# Tuning a minibinder against a Microgenomates nucleotide-binding protein

The target is a nucleotide-binding protein from the Microgenomates group, possibly just one domain of it.

Target sequence: MIRVVLDTNVLISALISKSSAPQKLYRAFTKQRFLLIASPLILEEVEDVINRERLIKYHKLTPKQRRIMEQLAELSYVVLGTVSSEELVVQRDPEDDKFLWCAIEGKADYIISGDHHLLDLKEYEGVKILSPHDFLTILEKNQ

Starting binder: SEDERRFVELRAEAQRLTREGASSEELQRVADQLAALDVKSMAFKIFLQPFLNHVKEQREAEQ

Folding the sequences together gives this model.
């Protein structure tokens, strides 16, 4: 099974966006066309963002948002977060390093990001970095 | 709360012990302390079960 890290913005988009491409990614996740690799640090950031969006956009949908985090906890492979900043500082943007740490610890095949800083790496320690569009193309060809 | 502060400390200890290759017995002692806490946050839930699974896998590998 393909092992994938999604950056926070890609993951949030897949979970809450109604657009076609994010919805395709969400369906692929729930059908286990790939295994989502996550870390406590990534999931804490997702929870923080969702809580801010809930206060602004989805105030009446609190139970739905709670179920999103439970679904992530159940369907994702959550690493312990043992790879840390002490060992690995790779980027001009240190906040992106958590996706690299997660990918290395979880033995991911891909990191999916729209962030130029991550995409310009192309590959890190055997982990390929792809745009969401390029990843969806791979998934559609592997049907 | 006191349990929330204790969770942060125990999570850091669990991560350190795992990184250092500690025995399943040492990991189990931390797991037992974590499981005894009354923490309701999602951060606790998303850490605890993967850690318990890790300790079980480590014990099985030692046998």

Every structure and binding outcome here is a computed prediction, with no experimental measurement behind it.

1. I46, in the binder's third helix, rests against the target's L43. Would the I46F mutant bind better or worse than the starting design? Result: Neither; it is predicted to bind about the same. The larger ring keeps L43 and also reaches the target's M69 and A73, while the binder's R19 loses a hydrogen bond to the backbone of target T82. There seems to be room for an aromatic here, but the extra contact brings no net gain, so isoleucine stays.

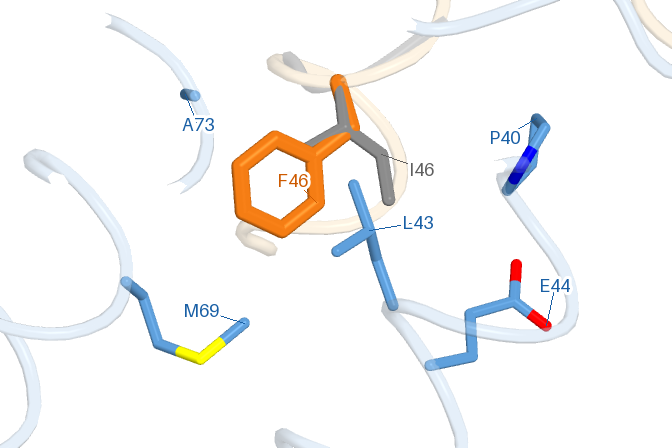
I46F beside target P40, L43, E44, M69 and A73, with the old side chain in gray, the new one in orange and target residues in blue. Each close-up shows one of several predicted models, with close polar atoms joined by dashes; the text counts only contacts that most of the models share.

2. E60 lies near the end of the binder's third helix and makes no lasting contact with the target. Should E60A bind worse than the best design so far? Result: No, the prediction is about the same. Alanine is also out of contact, which probably explains the indifference. The bond from binder R19 to target T82 disappears again, with no evident cost, and E60 is retained.

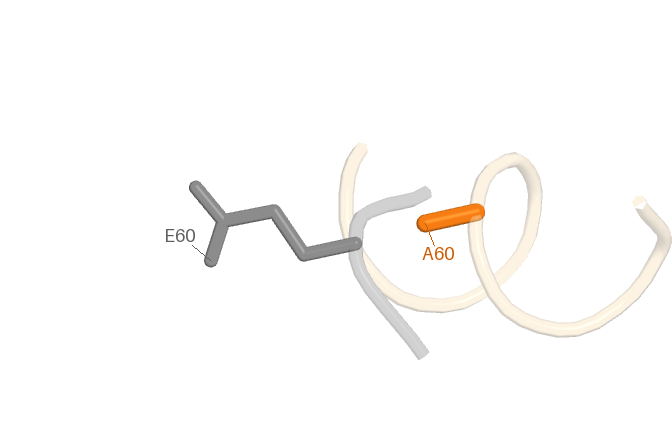
E60A, with no target residue close enough to be drawn.

3. The binder's H54, also in the third helix, leans on L80 in a target loop. What is the effect of H54Y on binding? Result: Neutral, as modelled. Tyrosine touches the same leucine and finds no new partner. Either ring appears able to cover this nonpolar side chain, and histidine stays.

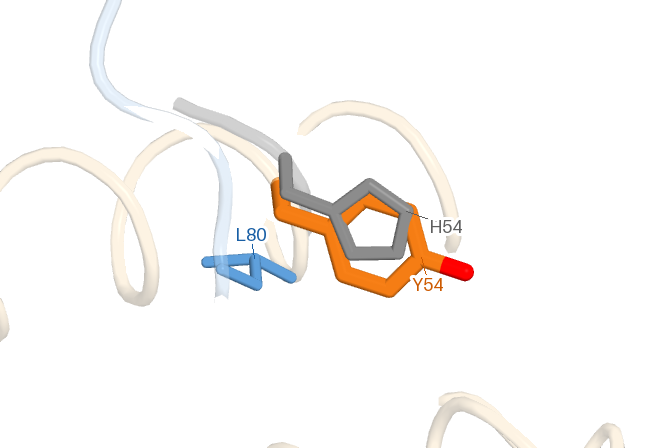
H54Y next to target L80.

4. K45 sits in the binder's third helix without consistently touching the target. Would K45R bind better or worse than the best design so far? Result: Neither; predicted binding is about the same. Arginine only grazes the target's E70, and the bond from binder R19 to target T82 drops out. Opposite charges can attract, but this glancing encounter seems to add little, so the substitution is left behind.

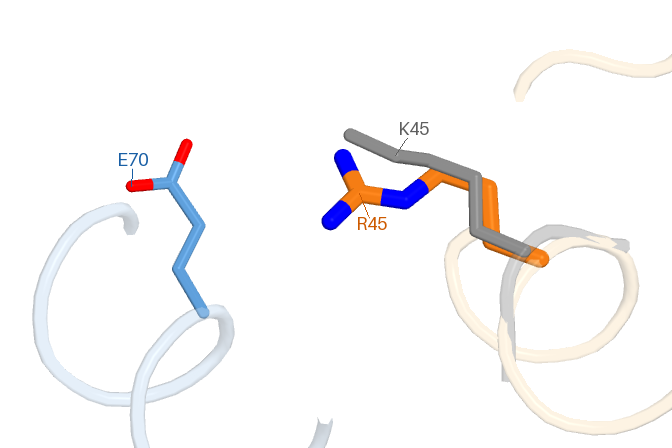
K45R near target E70.

5. I46Y puts a ring with a hydroxyl in place of the binder isoleucine that touches target L43. Should this mutant bind worse than the best design so far? Result: No, it is expected to bind about as well. Tyrosine contacts the target's L43 and M69, while the binder's M42 loses M69, so one residue may simply be taking over from another. With both aromatics tolerated and neither rewarded, I46 remains.

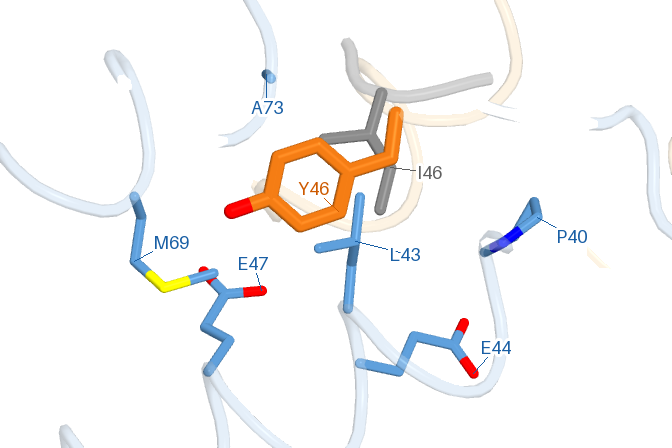
I46Y among target P40, L43, E44, E47, M69 and A73.

6. F47, in the binder's third helix, presses against target L80. What does F47K do to binding? Result: The predicted effect is negative. The mutant cannot be placed on the target with confidence, so its contacts are unknown. A flexible, charged lysine is probably a poor replacement for a nonpolar ring against leucine, and F47 is kept.

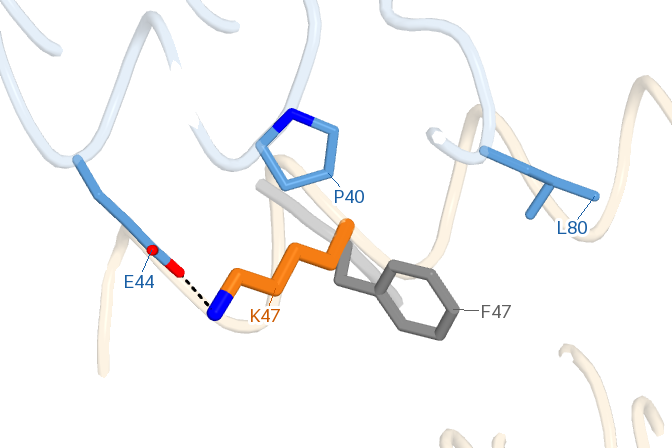
F47K with target P40, E44 and L80.

7. One helical turn along, the binder's F51 also touches target L80. Would F51S bind better or worse than the best design so far? Result: Worse, according to the prediction. This mutant also lacks a reliable binding position. Small, polar serine likely leaves much of the hydrophobic contact unfilled, suggesting that L80 needs both phenylalanines around it. F51 stays.

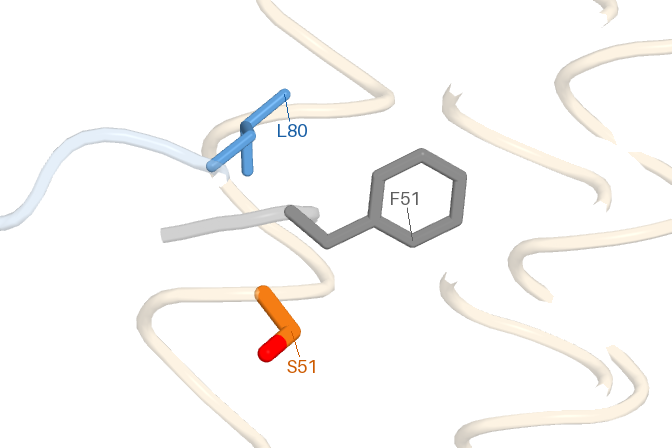
F51S and target L80, with the mutant laid onto the earlier design's pose.

8. P50 lies within the binder's third helix, against V78 in the target loop. Should P50A bind worse than the best design so far? Result: No, it is predicted to bind far better. Alanine keeps the V78 contact, and the backbone of binder A43 gains a hydrogen bond to target E47. Proline lacks the backbone NH that a helix uses for hydrogen bonding and tends to kink it, whereas alanine favors helices. The likely benefit is a more regular helix that seats better on the target. P50A is carried forward in the new best design.

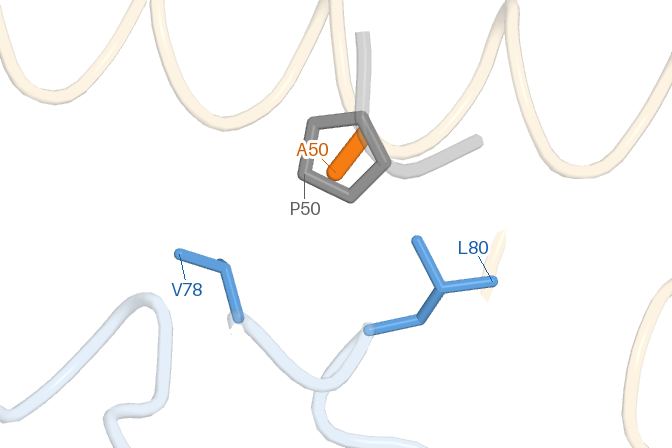
P50A beside target V78 and L80.

9. R11, in the binder's first helix, forms a salt bridge with E44 on a target helix. What is the effect of R11Y? Result: Negative, in the modelled binding. Tyrosine touches target P40 and hydrogen-bonds to E44, and binder S41 gains a hydrogen bond to target E47. These additions apparently do not make up for losing a positive charge beside the glutamate, so arginine stays.

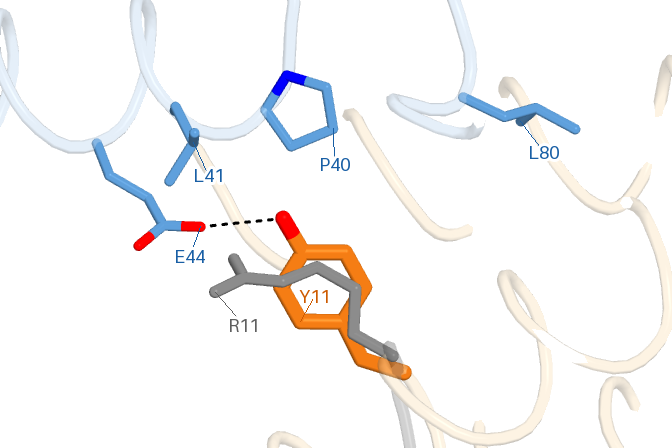
R11Y with target P40, L41, E44 and L80.

10. R19, further along the binder's first helix, lies against T82 in the target loop and hydrogen-bonds to its backbone. Would R19K bind better or worse than the best design so far? Result: Far worse, by prediction. Lysine keeps the positive charge but only brushes T82. Charge alone is evidently insufficient, and arginine's longer reach and broad, flat tip may be what suits this loop. R19 is retained.

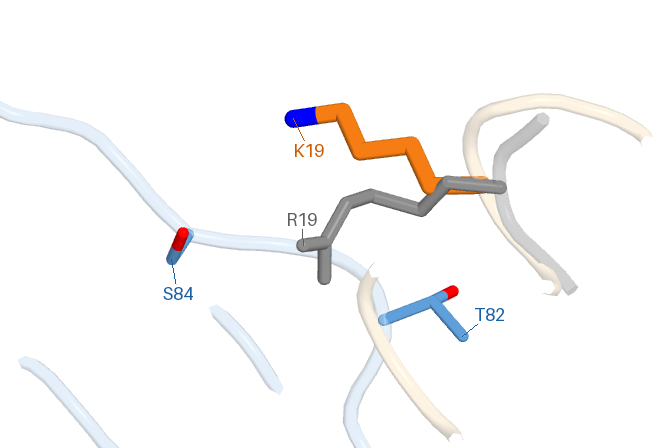
R19K near target T82 and S84.

11. R19Y replaces the same binder arginine, with its hold on target T82, by an aromatic residue. Should it bind worse than the best design so far? Result: Yes, it is expected to bind far worse. Tyrosine makes only a faint contact with T82. Its stiff ring presumably cannot follow arginine's path to the loop, despite offering bulk and a hydrogen-bond donor. This mutant is dropped.

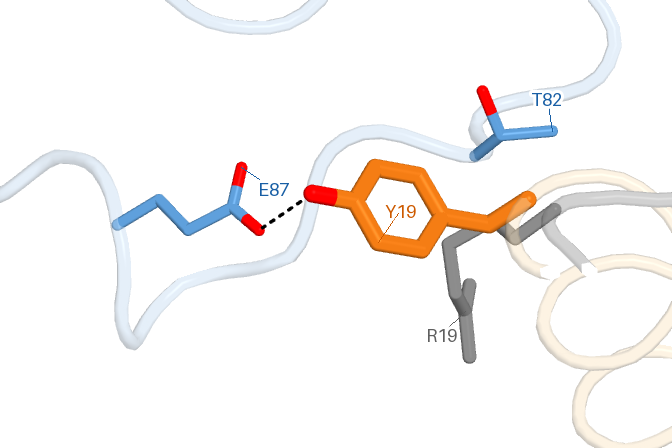
R19Y near target T82 and E87.

12. R19H puts a shorter, polar ring where the binder's arginine meets target T82. What is its effect on binding? Result: Negative, as computed. Histidine has no lasting target contact, and the binder shifts. Binder T18 gains contact with target L80, and binder K40 and M42 engage target R66. However, binder R11 loses its salt bridge to target E44, and binder Q15 loses its hydrogen bonds to the backbone of target L80 and G81.

All three replacements loosen the contact with T82, so arginine, which stays, probably helps position the first helix. Its hydrogen bond is unlikely to be the whole explanation, since earlier mutants lost that bond without a predicted penalty.

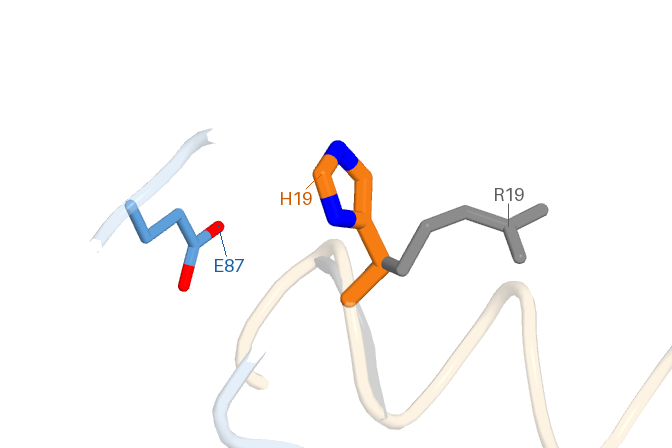
R19H and target E87, with the old binder laid onto the new pose.

13. V8 sits about one turn before R11 in the binder's first helix and has no regular contact with the target. Would V8R bind better or worse than the best design so far? Result: Better, in the prediction. The new arginine forms a salt bridge with target E44, joining R11. Three other contacts appear: binder R11 with target P40, binder F44 with target E44, and a hydrogen bond from binder S41 to target E47. A long, positive side chain can reach the glutamate where valine cannot, and this probably settles the neighboring residues too. V8R joins P50A in the best design so far.

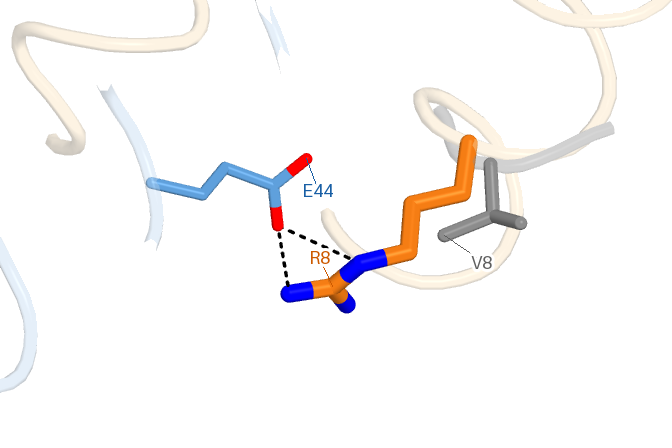
V8R beside target E44.

14. The binder's R11 now touches target P40 as well as pairing with target E44. Should R11E bind worse than the best design so far? Result: Yes, predicted binding is far worse. The new glutamate finds no lasting partner, and the binder moves. Binder R8 loses its salt bridge, and binder Q15 loses both hydrogen bonds to the target loop. In the new position, binder I46 meets target P40 and binder Q49 bonds to the backbone of target A73 and S76. Repulsion from E44 is a likely cause, consistent with the milder penalty for neutral tyrosine. R11 stays.

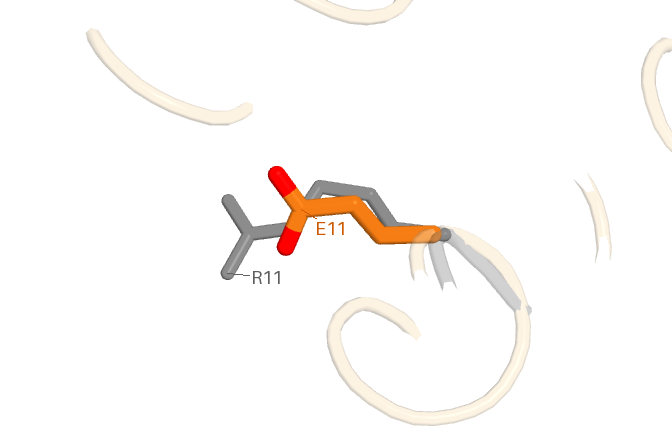
R11E, with the old binder laid onto the new pose and no target residue close enough to be drawn.

15. F44, early in the binder's third helix, lies against the target's E44. What is the effect of F44Y? Result: Negative, as predicted binding goes. Tyrosine no longer holds that contact, and three more vanish: binder R11 with target P40, binder S41 with target E47, and binder A43 with target L43. The added hydroxyl may disturb a snug fit, though the contacts do not show how. Phenylalanine is kept.

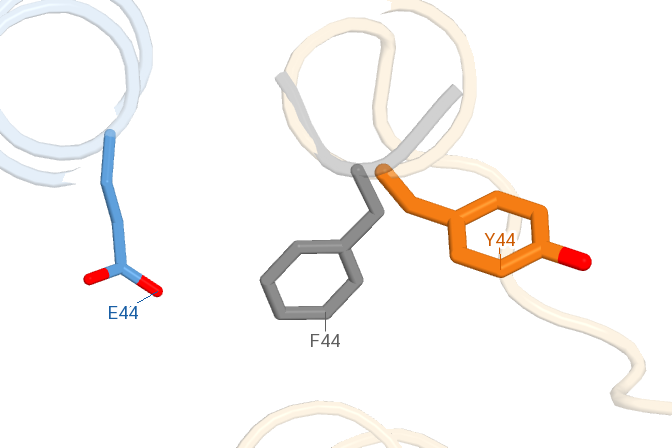
Binder F44Y next to target E44.

16. Q15, in the binder's first helix, touches target G81 and hydrogen-bonds to the backbone of both L80 and G81. Would Q15M bind better or worse than the best design so far? Result: It is predicted to bind far worse. Methionine touches L80 but cannot reproduce the amide's hydrogen bonds, and the binder shifts. Binder R8 and R11 both lose target E44, and R11 also loses target P40. Binder T18 meets target L80, while binder K45 pairs with target E70 but comes close to the like-charged target R66. Glutamine's bonds probably fix the helix's alignment in a way that nonpolar contact cannot, so Q15 stays.

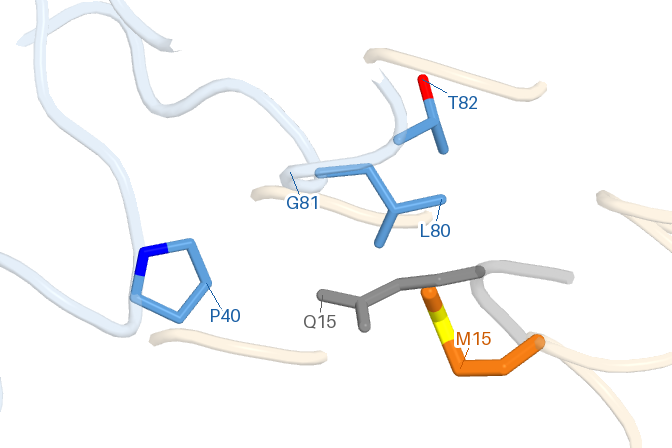
Q15M with target P40, L80, G81 and T82.

The best design overall carries P50A and V8R. It is predicted to bind far better than the starting design, and its interface is modelled with confidence.

Final binder: SEDERRFRELRAEAQRLTREGASSEELQRVADQLAALDVKSMAFKIFLQAFLNHVKEQREAEQ

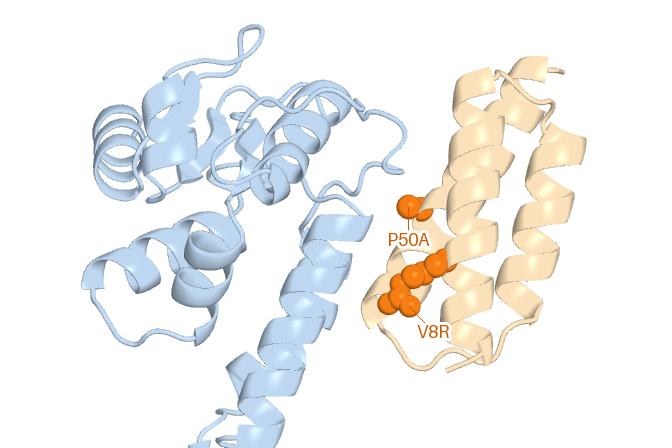
The whole final complex, with the target in pale blue, the binder in pale orange and the side chains that differ from the start as orange spheres.

What does this target want from a binder? Along the binder's first helix, the predictions favor arginines at 8 and 11 to pair with target E44, glutamine at 15 to bond with the backbone of target L80 and G81, and arginine at 19 against target T82. That last residue touches T82 without a hydrogen bond in the final model.

Along the binder's third helix, they favor nonpolar coverage: F47 and F51 around target L80, helix-friendly alanine at 50 against target V78, and F44 against target E44. Binder S41 and the backbone of M42 and A43 also hydrogen-bond to target E47, although none of the three was varied. Binder positions 46 and 54 accept the aromatics tried without predicted gain, and the substitutions at 45 and 60 make little difference.

In the binder, the predictions argue against proline at 50, loss of the positive charge at 11 (especially its reversal), methionine at 15, and lysine or serine in place of the phenylalanines around target L80. Even the conservative-looking R19K and F44Y are expected to weaken binding.